User: My target is an HTH marR-type domain-containing protein: MPTIPASGQRQLSDMLMYRLYQAWSQSNPVFLRLCEGRFGITRREWRVLACAVEGGIMSSAELAAAAKLDLARTSRTLGALCEKGWLRRLHDSADRRVVRVEATAEGTARYEALLPEVSHLNDLLVQDLSEDEVALLRDFLGRIEQRGRRMAEDNIVTDKASRREGGTRRPRYA
My starting design is a 66-residue minibinder: GRSFEAYFSDFEDAFDAFVRRRDAAEEPSPARDRRIQRLLNRAFVALVEQGDHRLTLRLLREAAAL

Predicted complex (target, then binder):
Amino acid sequence: MPTIPASGQRQLSDMLMYRLYQAWSQSNPVFLRLCEGRFGITRREWRVLACAVEGGIMSSAELAAAAKLDLARTSRTLGALCEKGWLRRLHDSADRRVVRVEATAEGTARYEALLPEVSHLNDLLVQDLSEDEVALLRDFLGRIEQRGRRMAEDNIVTDKASRREGGTRRPRYA
Amino acid sequence: GRSFEAYFSDFEDAFDAFVRRRDAAEEPSPARDRRIQRLLNRAFVALVEQGDHRLTLRLLREAAAL
């Protein structure tokens, strides 16, 4: 007879990554409404614009790394921001293979107008936490991030992130 | 092969599309919203916990179709 898991057995709601996702899913709509409803910018465009303004002139690959986006999405977002006149591509007469990107005056102005609003919402999000608790939370998240990177580098799970579907299957090894 | 960041960005796009549709709706549809949220929760688990990219994308497409 199957039993309901005892209090000591882990459930999905006990998994830290799922808890972080739930926190994000509850807060994300407010930031999305700010970006799109008030400033005419998507959340992804805001992230890329912010990286470009804060990081200065950089390659599209450097921008993708800074924004933590894949290259294809970065290229599309960069295109949209260039079409809006908020970023621009720079010509490099010495090496035309390298595309560099910078924020325009209008893009910088948009970033400077939006940043205080995003910051205010972030303050409201954590208003029930003390300054010390916020500092600890940031430190804890940083430690978890670094630990996750190390786990991946150490190949703790040697299986590839992959799914077998119907038909003939073969094991995948790293 | 697509990176984790690419699949996670697909997830983010689907979540934002859901919020936009909910915000644009003239009449509330809590039952539909709950169904979509369930699909997004399942897609997150498929992506992050199971590494099942095909299931992730299928669930995201189902959420978009509602």
Where does it sit?

Reply: Binder helix 1 lies along target W24 to E36, reaching R44, R47 and R73 with acidic side chains. Helix 2 covers target L12, M17, Y18 and Y21. All structures and binding effects here are predictions, not measurements.

User: Each round starts from the parent, the best design so far. Does R54V make a better or a worse binder?

Reply: Neither; predicted binding is comparable, so the parent stays. In helix 3, R54 has no stable target contact, and valine only grazes target R164.

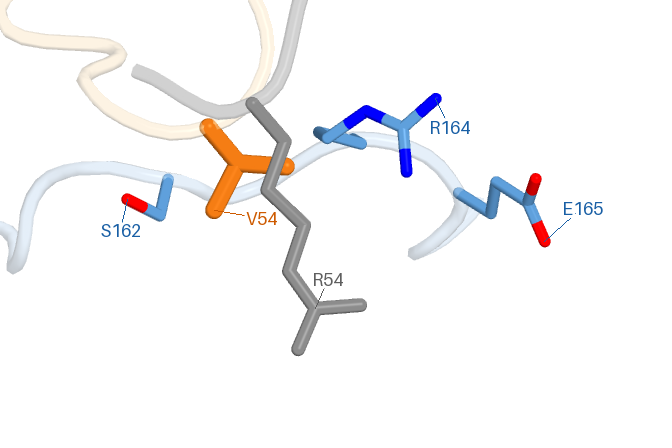
R54V near target R164, with the old side chain gray, the new one orange and target residues blue. The close-ups each come from a single predicted structure, whose polar contacts are dashed; only those that persist from model to model count as bonds in the text.

User: How does F15H look for binding?

Reply: Unremarkable, with predicted binding about unchanged, so F15 stays. This helix 1 ring rests against target W24, S25, N28 and P29. Histidine keeps the first two contacts and hydrogen-bonds to S25 and N28 as the pose shifts, perhaps offsetting the lost packing.

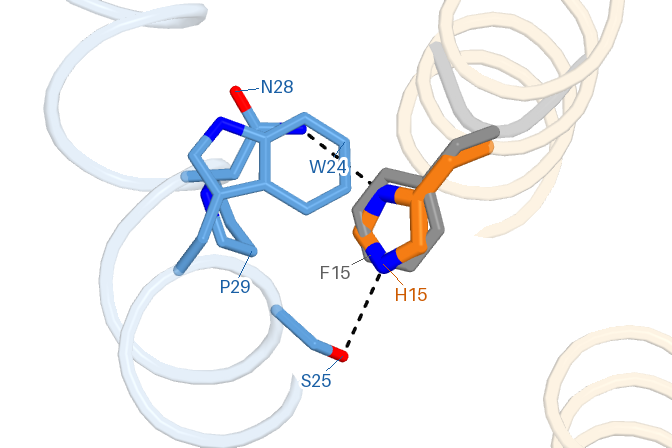
F15H beside target W24, S25, N28 and P29.

User: Would I regret ordering A6S, N41D and D16N together?

Reply: No, predicted binding improves, making this the parent. In helix 2, D41 keeps its hold on target Y21 and adds a hydrogen bond to Y18; carboxylates pair well with tyrosine hydroxyls. S6 retains alanine's contacts, while N16 keeps target N28 and L32 but loses a salt bridge to R43. No single substitution can take the credit.

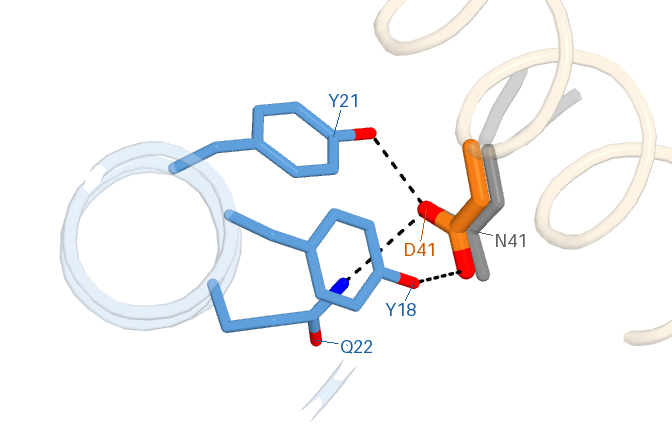
N41D beside target Y18, Y21 and Q22.

User: Is the binder better or worse with L40R?

Reply: Far worse in the prediction, so L40 stays. This helix 2 leucine only brushes target Y21, yet the variant cannot be placed reliably. The contacts don't explain why.

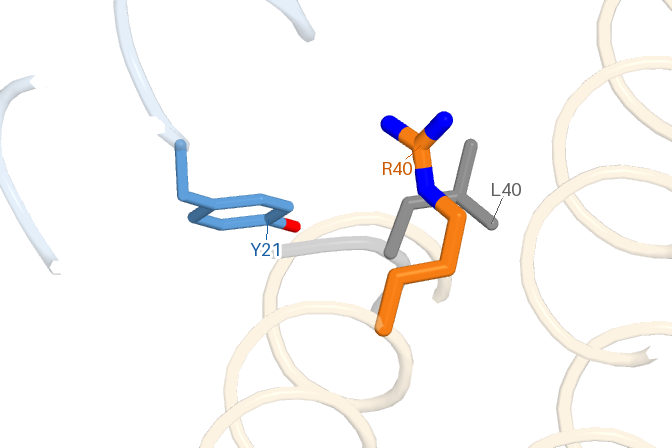
L40R beside target Y21.

User: How does E49Y look?

Reply: Promising: computed binding improves, and Y49 joins the parent. Glutamate at this helix 2 position lies against target M15 alone. Tyrosine contacts L12, M15 and Y18 and hydrogen-bonds to the backbone of M17 and Y18. A ring with a polar tip seems to suit this greasy patch with accessible backbone.

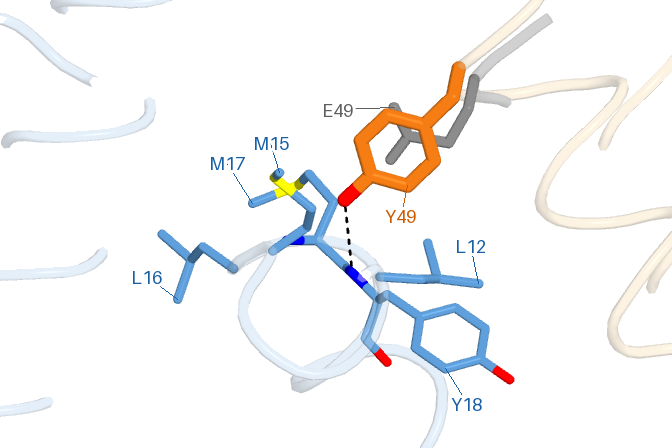
E49Y among target L12, M15, M17 and Y18.

User: Would I regret ordering F4P, S6A and L40F?

Reply: Not really; expected binding is similar, and the parent stays. Position 4 remains off the interface, A6 keeps serine's contacts with target D70 and R73, and F40 skims Y21 as leucine does. Elsewhere, binder D41 gains hydrogen bonds while F15 loses some packing.

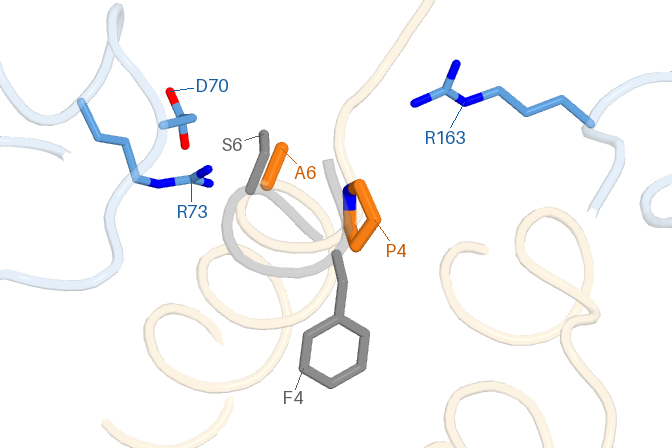
S6A and F4P with target D70, R73 and R163.

User: Do D10A, N16Q and F44Y make a better or a worse binder?

Reply: A far worse one, as modelled, so none is kept. A10 gives up the salt bridge to target R73, Q16 the hydrogen bond to target N28, and Y44 the packing against target M17. Any of these losses could matter.

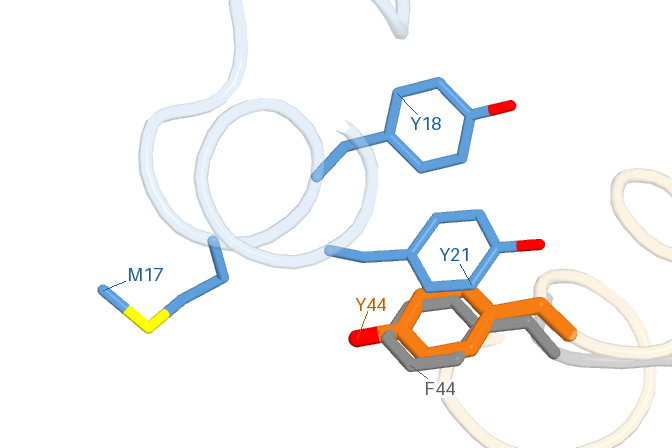
F44Y beside target M17, Y18 and Y21.

User: How do D13Q, D23W and R54Y look?

Reply: Poor; predicted binding deteriorates, and the parent stands. Q13 loses salt bridges to target R44 and R73. W23 trades its bridge to target R33 for packing against L32 and R33, and Y54 loses touch with target T168. Removing acids from this arginine-rich face is a plausible cause.

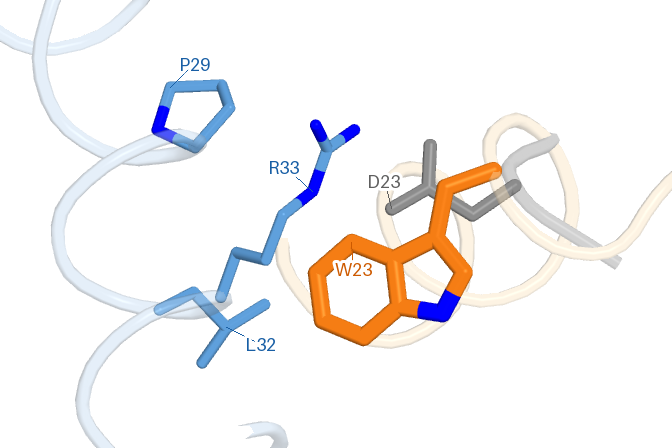
D23W beside target P29, L32 and R33.

User: Are V45L, Y49F, R54P and R58F a set I'd regret ordering?

Reply: Probably; computed binding gets worse, so they are dropped. L45 keeps valine's partners, but F49, lacking the hydroxyl, loses the backbone hydrogen bonds, along with contact with target L12. Neither P54 nor F58 engages the target, though proline might disturb helix 3.

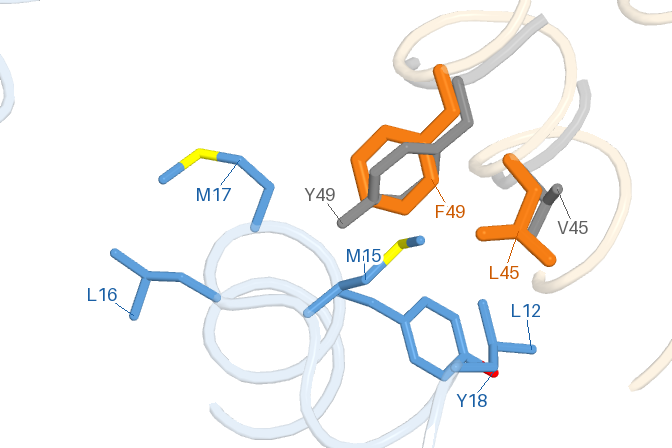
Y49F and V45L near target L12, M15, M17 and Y18.

User: Better or worse with E5L, S9N, I36A and H53Y?

Reply: Better, by prediction, and all four enter the parent. Where E5 only grazes target K68, leucine settles against K68 and L69. N9 exchanges serine's hydrogen bond with target R44 for bonds to the backbone of K68 and D70. A36 makes no lasting contact and Y53 just reaches target A161, so the closer fit to the K68 to D70 loop is the likeliest explanation, though it isn't isolated.

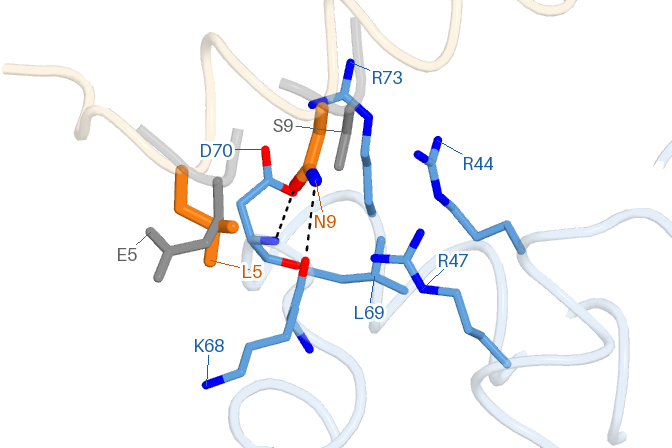
S9N and E5L near target K68, L69, D70 and R73.

User: How does reverting with S6A, N16D, Y49E and Y53H look?

Reply: Very poor; modelled binding falls sharply, and the parent stays. E49 forfeits tyrosine's packing and backbone bonds, A6 loses hydrogen bonds to target D70 and R73, and H53 loses a faint contact. D16 regains its salt bridge to target R43, apparently too little to compensate.

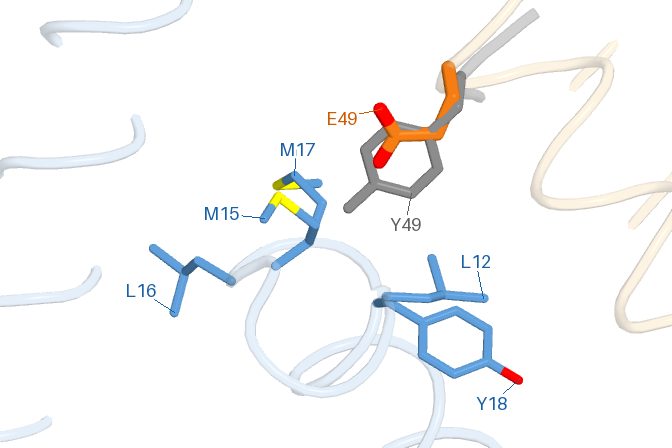
Y49E among target L12, M15, M17 and Y18.

User: Would I regret S6T, D13L, F15E and R20G?

Reply: Probably; predicted binding is far worse, so none is kept. With no dependable pose, the new contacts are unknown. The set removes the charges that pair with target R44, R73 and E36, and puts an acid where a ring covers target W24 and P29. Glycine may also loosen helix 1.

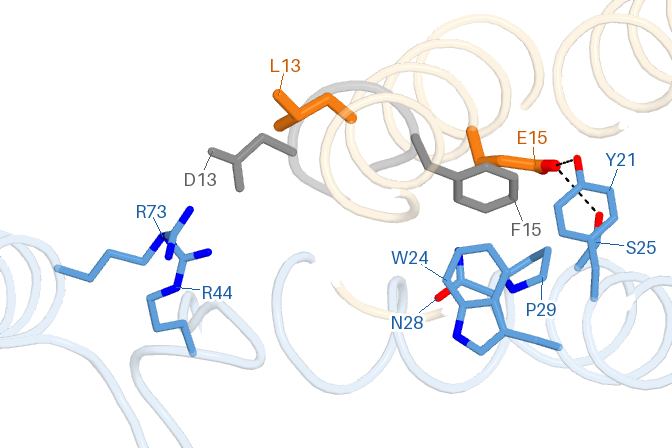
F15E and D13L with target W24, P29, R44 and R73.

User: Do L5S, E12K, R22E and G51I make it better or worse?

Reply: Far worse, as computed, leaving the parent unchanged. The variant's placement is uncertain, so I can only infer why. E22 could relieve repulsion from target R33, but K12 reverses a charge paired with target R47, and S5 removes the leucine lying against the target loop. Isoleucine may also fit poorly in the binder's own loop at 51.

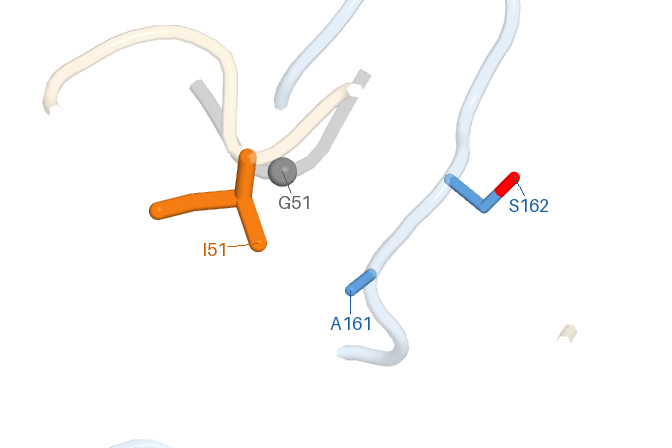
G51I near target A161 and S162, with the variant laid onto the parent's pose.

User: How does Y49G look for binding?

Reply: Poor; expected binding weakens, so Y49 stays. Glycine loses the packing against target L12, M15 and Y18 and both backbone hydrogen bonds. As a lone substitution, it supports the value of this tyrosine directly.

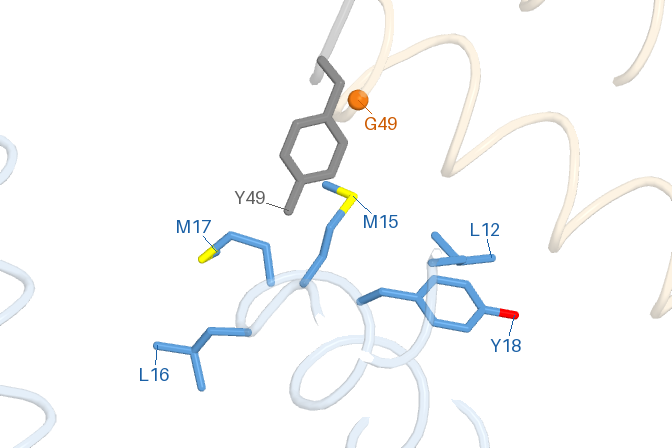
Y49G among target L12, M15, M17 and Y18.

User: Would I regret ordering S6M, F15Y and L40F?

Reply: Probably; modelled binding gets worse, and the parent stands. M6 still touches target D70 but loses the hydrogen bonds to D70 and R73. Y15 gains a bond to the backbone of target S25 while leaving N28 and P29. F40 remains peripheral, so the helix 1 losses seem likelier causes.

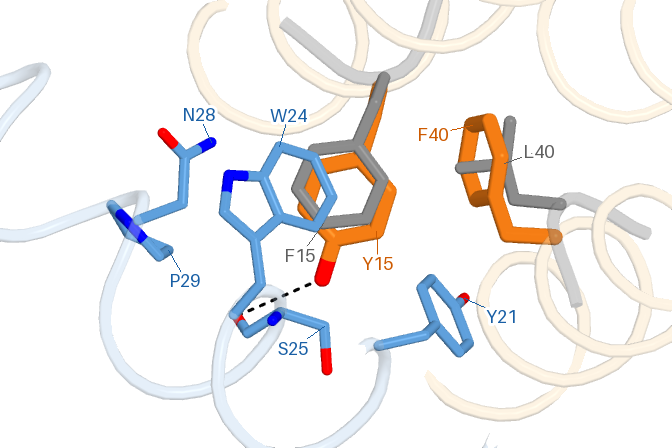
F15Y and L40F near target Y21, W24, S25, N28 and P29.

User: Better or worse with N9K, D13E and D41H?

Reply: Far worse by prediction, so these are dropped. No trustworthy pose emerges. K9 replaces an amide bonded to the target loop with a positive charge near target R73, E13 lengthens an acid bridging two arginines, and H41 replaces a partner of target Y21. Their effects can't be separated.

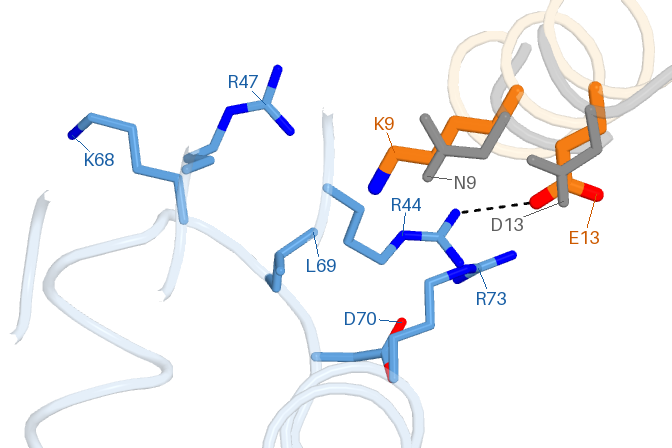
N9K and D13E with target R44, K68, D70 and R73.

User: How do E12K, D13G, R20M and R22M look?

Reply: Very poor; predicted binding drops steeply, and none is kept. Salt bridges to target R47, R44, R73 and E36 vanish, the pose shifts, and binder L5 leaves the target loop. M22 removes a positive charge near target R33, but any benefit seems outweighed.

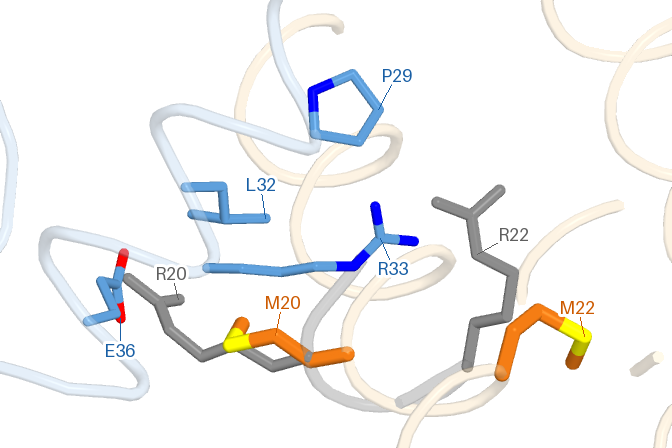
R20M and R22M near target L32, R33 and E36.

User: Which design is best overall?

Reply: The one carrying E5L, A6S, S9N, D16N, I36A, N41D, E49Y and H53Y. It is predicted to bind far better than the start, with a confidently modelled interface: GRSFLSYFNDFEDAFNAFVRRRDAAEEPSPARDRRAQRLLDRAFVALVYQGDYRLTLRLLREAAAL

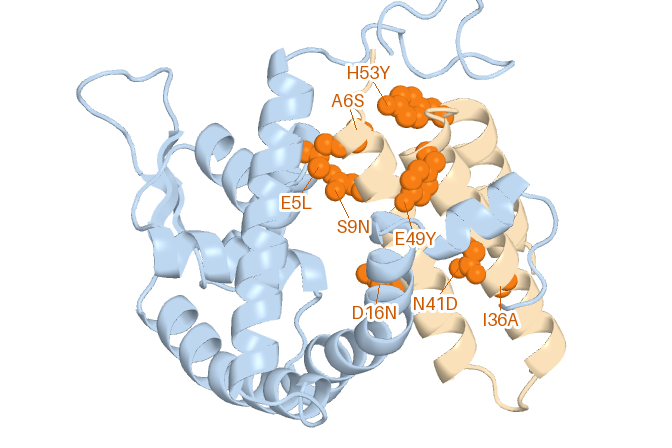
The final complex, with the target pale blue, the binder pale orange and side chains changed from the start as orange spheres.

User: What does this target want from a binder?

Reply: The predictions favor hydrophobic binder residues at 44, 45 and 49 over target L12, M15, M17, Y18 and Y21. Y49 has the clearest support, offering both a ring and backbone hydrogen bonds. Nearby, binder D41 supplies a polar partner for target Y21.

Along helix 1, they favor acids at 10, 12, 13 and 23 facing the target's arginines, R20 opposite target E36, and a ring at 15, where histidine does about as well as phenylalanine. Leucine at 5 and small hydrogen-bonding side chains at 6 and 9 fit the target's K68 to D70 loop. Most of these preferences are inferred from combined substitutions.

The predictions argue against removing or reversing those acids, giving up tyrosine at 49, or placing arginine at 40.